Engineer: A phenylalanine on a target loop, ringed by binder side chains, marks this site on an archaeal CYTH domain-containing protein.

The target is: MDRERNKIIIFIKLKYLIISMNIEVELRTFLTKEKYAELLEFFNRNGSFMSTEKQETHYLNTSEDLRIQKNDFFAKIWMKKGKLHDEAREEIEVHFQKEDFAKIENICTTIGLTPKIKWYRTRITFAWEGISVMIDDTKGYGYILELEKMSTEEKKEQDLSLLKKKLQQLQIPLSTKEEFEQKFKDYEQKWEIQTK

The starting 90-residue minibinder is: MSEREGFRRLLDEIRNRPADSPEWENVAEIRIPDGDALVDVYAANNGPDNIMVLVSRPGRPLRHRPVPFRLDMTAEELARNILEAVRRLL

A model of the two together, with the target as the first chain:
């Protein structure tokens, strides 16, 4: 009763929330365990800490792209409709209180929808030199650095080049698509053993 | 209440959270009367510099993003950072 009644309500007109054609440019690359630790120390000293978030995601054993997830804020079940290479796929999502994730999981497993894969991700986010830095530890899968910056279609290539220069500054080679594809295939076969 | 006063109150609420508060609490809501989005603002107990915004719209996935925050920032800076995070999620 008490904390809920103290909730602050702020009204903002839509026009102040900008109608921009902005896009995000991003780069993702794998890190070694040693580089992951090095970067956490580096960004604690040279960046601005923004958050730590834990996320658990189950991809369910069905032909549909059905997933359940919990994070620090809520749980959800969602499905992307349509075929895997469709340009746009409709999403259907229902969210729940995070405390209800076990019930959602139990419903799924009771009717035979068990996980193909589980992801256990800890994400630490920093702001650094005008970009967003996400440092992920996905258990049994690997460590990933993601750099992200708001851009425009006009500046897209320039901002992507900037992110590549930041990777060079951090002495981190960019992972290829083939590396990501191979790591995912390996994880898909071994995730139960590797996440214990 | 004016939006300026609302963000000033929000800053005070975040600054005055007890050290033993729950890990994440919903401390504010931003309503957009001429739009269909609702925004929830969460503050964390693992340090006063953790703020998360959640944006929900009918028929669309719930999205969330952290917000840059410092205890010594002004209410105007907090508002700018929160609204920028919301813009990225809309």
């Amino acid at each position: 009763m008490d904390r809920e009644r103290n909730k602050i309500i702020i009204f903002i007109k839509l026009k102040y929330l900008i109608i921009s054609m902005n896009i995000e440019v991003e780069l993702r690359t794998f890190l070694t365990k040693e580089k992951y630790a090095e970067l956490l120390e580096f960004f604690n000293r040279n960046g601005s800490f923004m958050s730590t978030e834990k996320q658990e995601t189950h991809y369910l054993n069905t032909s549909e792209d059905l997933r359940i997830q919990k994070n620090d804020f809520f749980a959800k079940i969602w499905m992307k409709k349509g075929k895997l290479h469709d340009e746009a796929r409709e999403e259907i999502e229902v969210h729940f209180q995070k405390e209800d994730f076990a019930k959602i999981e139990n419903i799924c497993t009771t009717i035979g929808l068990t996980p193909k894969i589980k992801w256990y991700r800890t994400r630490i986010t920093f702001a650094w030199e005008g970009i967003s830095v996400m440092i992920d530890d996905t258990k049994g899968y690997g460590y990933i650095l993601e750099l992200e910056k708001m851009s425009t279609e006009e500046k897209k290539e320039q901002d992507l080049s900037l992110l590549k220069k930041k990777l060079q500054q951090l002495q981190i080679p960019l992972s290829t698509k083939e590396e990501f594809e191979q790591k995912f295939k390996d994880y898909e076969q071994k995730w139960e053993i590797q996440t214990k | 209440m004016s939006e300026r006063e609302g963000f000033r109150r929000l800053l005070d609420e975040i600054r005055n959270r007890p050290a033993d508060s729950p890990e994440w609490e919903n401390v504010a809501e931003i309503r957009i009367p001429d739009g269909d989005a609702l925004v929830d603002v969460y503050a964390a107990n693992n340090g006063p510099d953790n703020i998360m915004v959640l944006v929900s719209r009918p028929g669309r996935p719930l999205r969330h993003r952290p917000v840059p925050f410092r205890l010594d920032m002004t209410a105007e800076e907090l508002a700018r950072n929160i609204l920028e995070a919301v813009r990225r999620l809309l």

Analyst: That is target Phe73, which lies against the binder's sheet. Elsewhere, the binder's first strand pairs with an isoleucine-rich target strand. All structures and binding outcomes here are computed, with no experiment behind them.

Engineer: How does Leu54His, in the binder's third strand, look for binding?

Analyst: Very poor; predicted binding deteriorates sharply. Leu54 rests against target Phe73 and Phe74, and with histidine the binder cannot be placed reliably. A polar ring probably suits this hydrophobic patch badly.

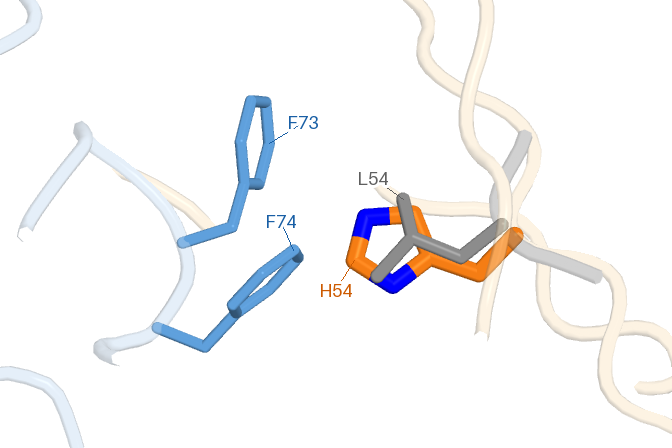
Leu54His beside target Phe73 and Phe74, with the old side chain gray, the new one orange and target residues blue. In every panel, a dashed line is a polar contact in that particular model; the text follows the consensus of the predictions, so the two can differ.

Engineer: Say whether Leu62Ile, in a binder loop, raises binding.

Analyst: It does in the predictions, and this design becomes the running best. Either side chain meets target Phe74 and His95, with a backbone hydrogen bond to target Glu93. Binder His64 loses its packing against target Glu53, so the contacts don't explain the gain.

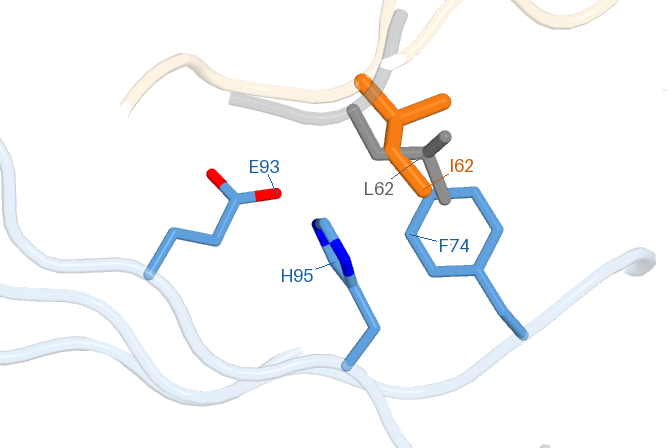
Leu62Ile with target Phe74, Glu93 and His95.

Engineer: In which direction does Glu29Ile, in the first strand, push binding?

Analyst: Steeply downward, as modelled. Glu29 forms a salt bridge with target Lys7 and backbone hydrogen bonds with target Ile8 and Ile10. Isoleucine yields no dependable complex, perhaps because the charge pair helps align the strands.

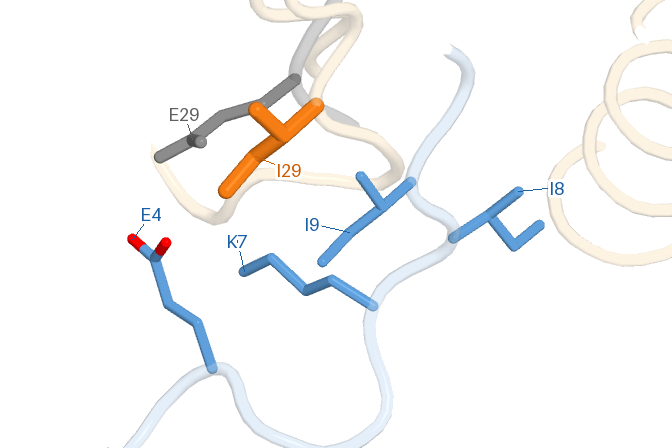
Glu29Ile with target Glu4, Lys7, Ile8 and Ile9.

Engineer: Following the loop edit Pro48Arg, how does the binder compare with the running best?

Analyst: It is predicted to bind better, so the edit is kept. Arginine retains proline's contact with target Phe49 and adds a hydrogen bond to target Asn44. Binder Trp24 also gains a hydrogen bond to target Asp72, and binder Asn50 to the backbone of target Thr52. The long polar side chain may help settle this whole face.

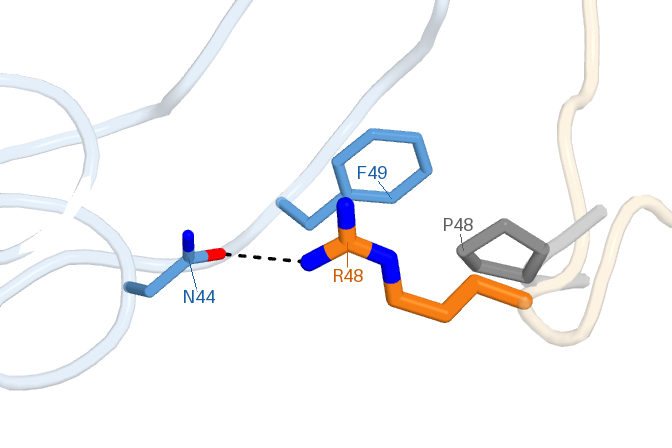
Pro48Arg with target Asn44 and Phe49.

Engineer: How does Asn26Leu, in the first strand, look?

Analyst: Unremarkable, with predicted binding about unchanged, so Asn26 stays. Both residues only graze target Lys7. Binder Val27 loses its backbone bond to target Ile8, and binder Asp40 its salt bridge to that lysine, at no evident cost.

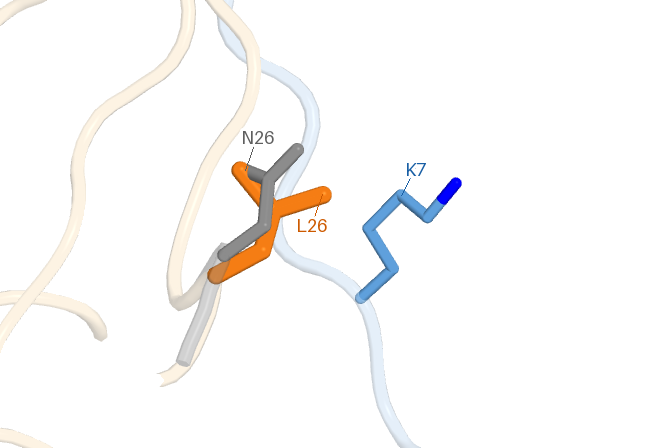
Asn26Leu beside target Lys7.

Engineer: Say whether Asn50Trp, in the third strand, raises binding.

Analyst: It doesn't; it lowers computed binding. Asn50 touches target Phe49 and Ser51 and bonds to the Thr52 backbone. Tryptophan keeps only Ser51 of these and reaches target Phe73. The hydrogen bonds from binder Trp24 and Arg48 also disappear, suggesting that the large ring disturbs its neighbours.

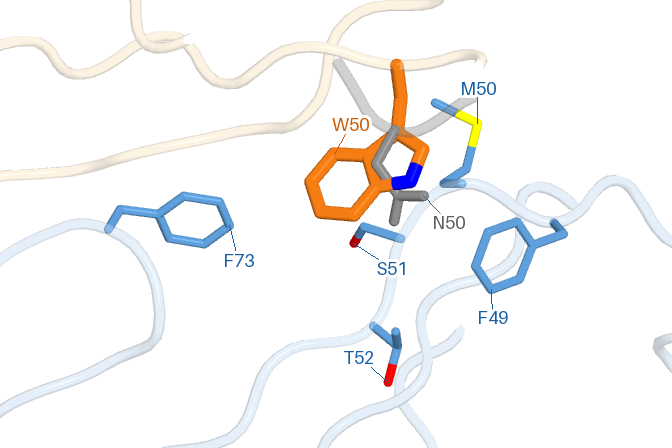
Asn50Trp with target Phe49, Met50, Ser51, Thr52 and Phe73.

Engineer: Which way does Arg87Met, in the second helix, push binding?

Analyst: Nowhere much in the predictions, and it isn't kept. Arginine bonds to the backbone of target Tyr16 and lies along target Leu17 and Ile19, whereas methionine merely brushes target Ile18. Arginine's contacts appear dispensable.

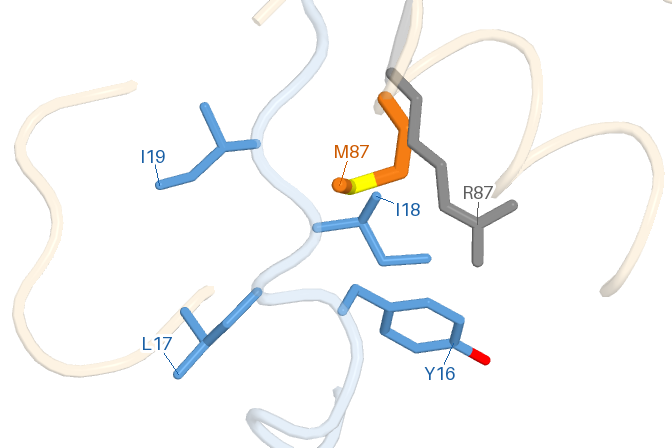
Arg87Met with target Tyr16, Leu17, Ile18 and Ile19.

Engineer: Following Leu10Pro, in the first helix, how does the design compare?

Analyst: It is expected to bind worse than the running best. Proline still touches target Ile8, but binder Val27 loses its backbone bond to that residue and binder Ala28 its packing there. Proline may distort the helix and unsettle the adjacent strand.

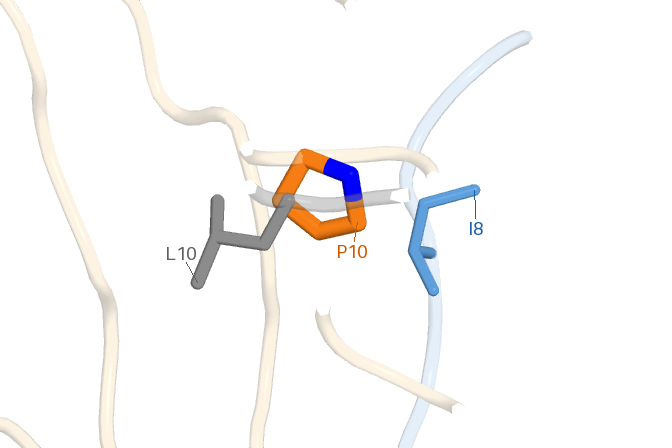
Leu10Pro beside target Ile8.

Engineer: How does Asn50His look for binding?

Analyst: Poor; modelled binding deteriorates. Histidine keeps the contacts with target Phe49 and Ser51 but drops the bond to target Thr52. As with tryptophan, binder Trp24 loses its hydrogen bond to target Asp72, so a ring may be awkward here.

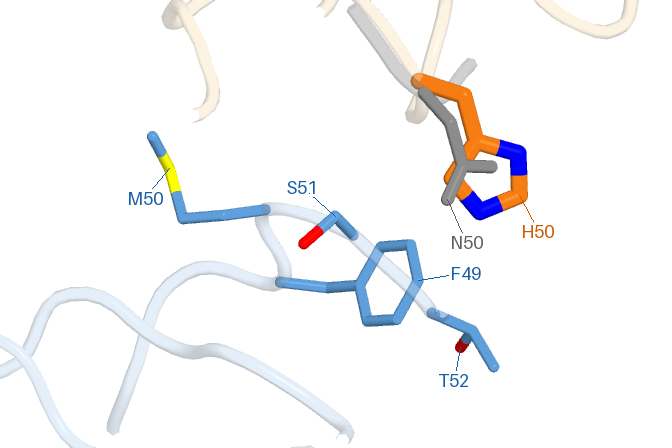
Asn50His with target Phe49, Met50, Ser51 and Thr52.

Engineer: Say whether Pro66Phe, in the fourth strand, raises binding.

Analyst: It doesn't; it lowers predicted binding greatly. Proline nestles among target Met50, Ser51 and Thr125, and phenylalanine leaves the binder without a trustworthy placement. The space is probably too tight, though proline's backbone constraint may matter too.

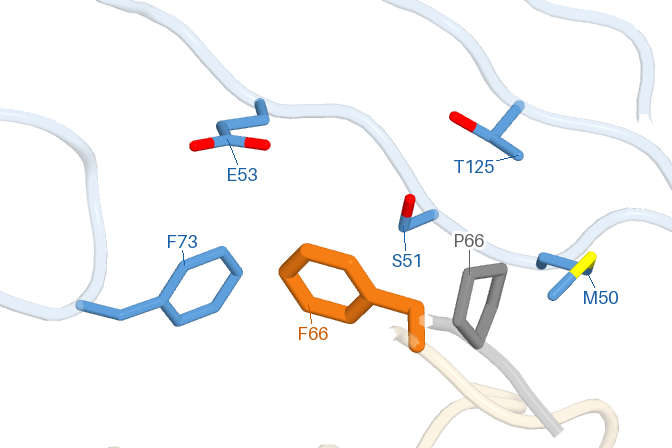
Pro66Phe with target Met50, Ser51, Glu53, Phe73 and Thr125.

Engineer: In which direction does Asp49Pro, at the start of the third strand, push binding?

Analyst: Upward, as computed, making this the running best. Both residues only skim target Phe49 and Met50, while binder Glu29 gains contact with target Ile9. The local contacts explain little; proline may stiffen the entry to the strand.

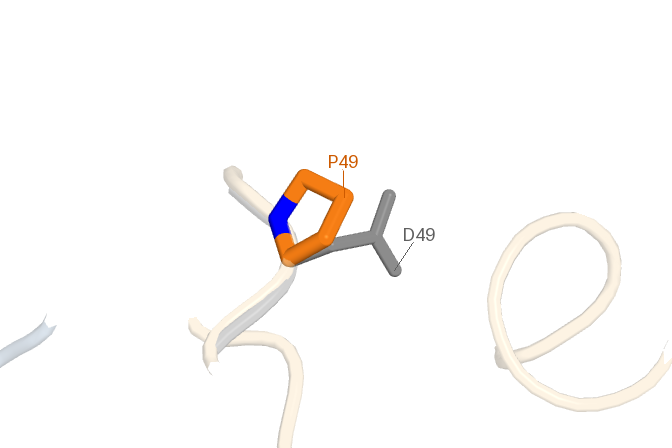
Asp49Pro, with no target residue near enough to draw.

Engineer: Following Asn50Ala, how does the binder compare?

Analyst: It is predicted to bind comparably, and Asn50 stays. Alanine keeps target Ser51 but gives up target Phe49 and the Thr52 bond. That bond therefore seems optional, and bulk is the likelier trouble with tryptophan and histidine.

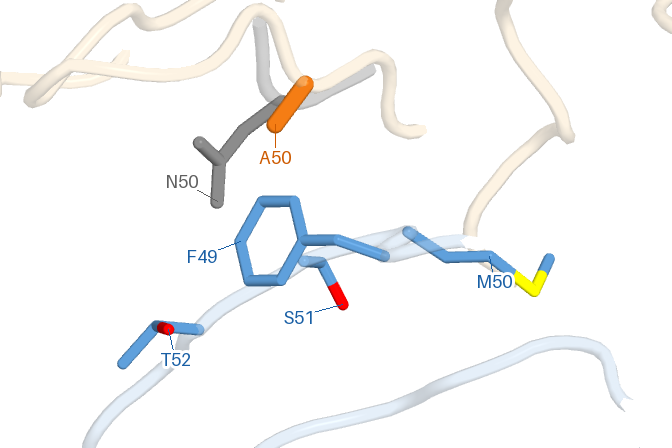
Asn50Ala with target Phe49, Met50, Ser51 and Thr52.

Engineer: How does Arg31Pro, at the end of the first strand, look?

Analyst: Unremarkable; expected binding is about level, so it isn't adopted. Proline, which has no amide hydrogen, still meets target Ile9 and Phe11 but loses the backbone bonds to target Ile10 and Ile12. New contacts from the binder's first helix may compensate.

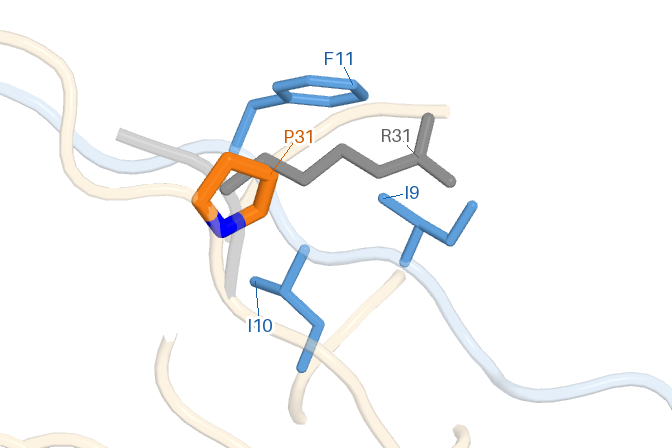
Arg31Pro with target Ile9, Ile10 and Phe11.

Engineer: Say whether Arg88Ile, in the second helix, raises binding.

Analyst: It doesn't; predicted binding is flat, and Arg88 remains. Either residue leans on target Met150. Arginine's starting salt bridges to target Glu24 and Glu148 are already absent in the running best, so nonpolar contact seems sufficient.

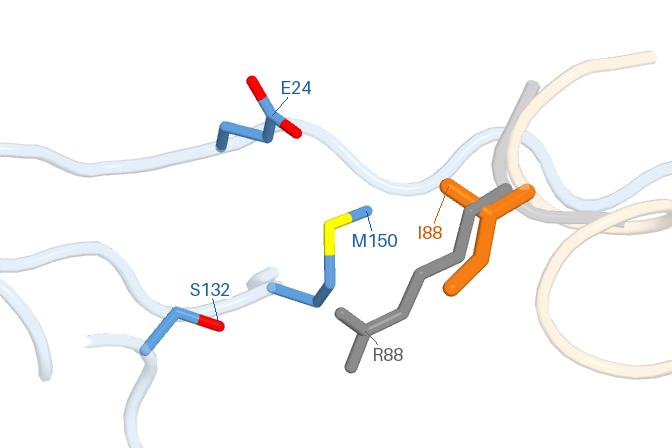
Arg88Ile with target Glu24, Ser132 and Met150.

Engineer: Which way does Leu90Ser, at the binder's C-terminus, push binding?

Analyst: It stays put in the predictions, so leucine is retained. Leu90 touches target Leu17, while serine finds no lasting partner, and binder Leu83 also loses Leu17. Binder Ile32 gains target Ile12, which may offset this.

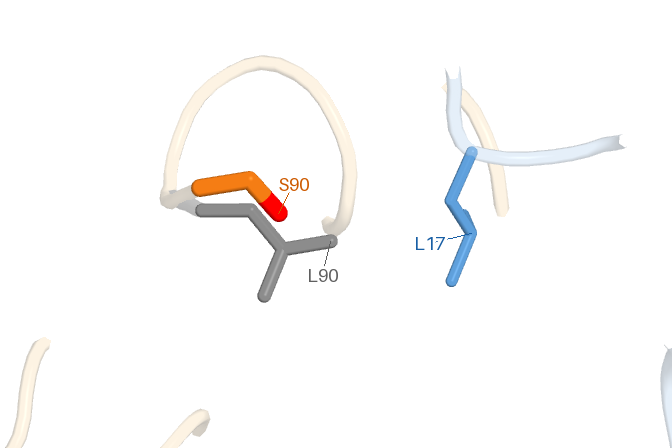
Leu90Ser beside target Leu17.

Engineer: Following Arg65Lys, in the fourth strand, how does the design compare?

Analyst: Its modelled binding is comparable, and Arg65 stays. Lysine preserves the salt bridges to target Glu24 and Glu148, so either positive side chain appears to suit this acidic patch.

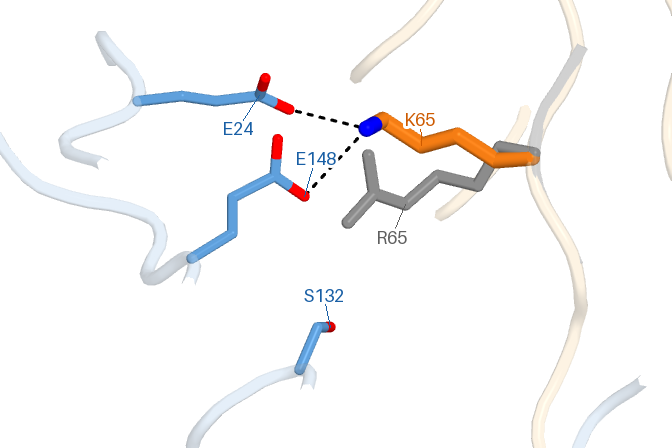
Arg65Lys with target Glu24, Ser132 and Glu148.

Engineer: Which design is best overall?

Analyst: The one carrying Leu62Ile, Pro48Arg and Asp49Pro. Its interface is confidently modelled, and it is predicted to bind far better than the start.

Its sequence is: MSEREGFRRLLDEIRNRPADSPEWENVAEIRIPDGDALVDVYAANNGRPNIMVLVSRPGRPIRHRPVPFRLDMTAEELARNILEAVRRLL

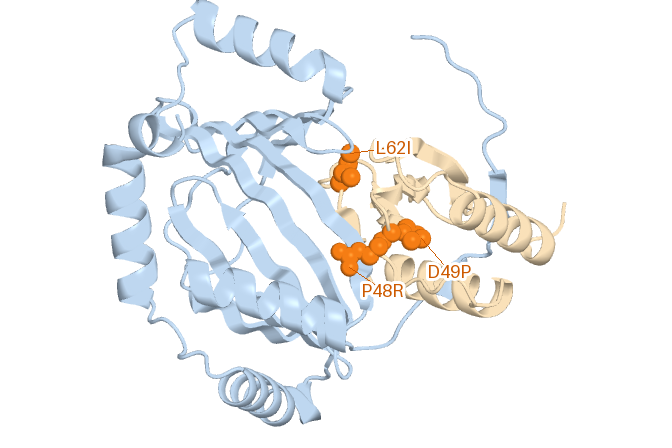
The final complex, with the target pale blue, the binder pale orange and side chains that differ from the start as orange spheres.

Engineer: What does this target want from a binder?

Analyst: The predictions favor a binder strand paired along target Ile8 to Ile12, with glutamate at binder position 29 facing target Lys7. They favor hydrophobic cover for target Phe73 and Phe74, supplied by binder Leu54 along with Trp24, Tyr42, Met52 and Ile62. The binder also does best with a far-reaching hydrogen-bond donor, arginine, at 48, proline at 49 and 66, and a small residue at 50. Either arginine or lysine serves at 65.

Binder positions 26, 31, 87, 88 and 90 tolerate the single edits tried. The predictions disfavor histidine at 54, a hydrophobic replacement for the charge at 29, aromatic rings at 50 or 66, and proline within the first helix at 10.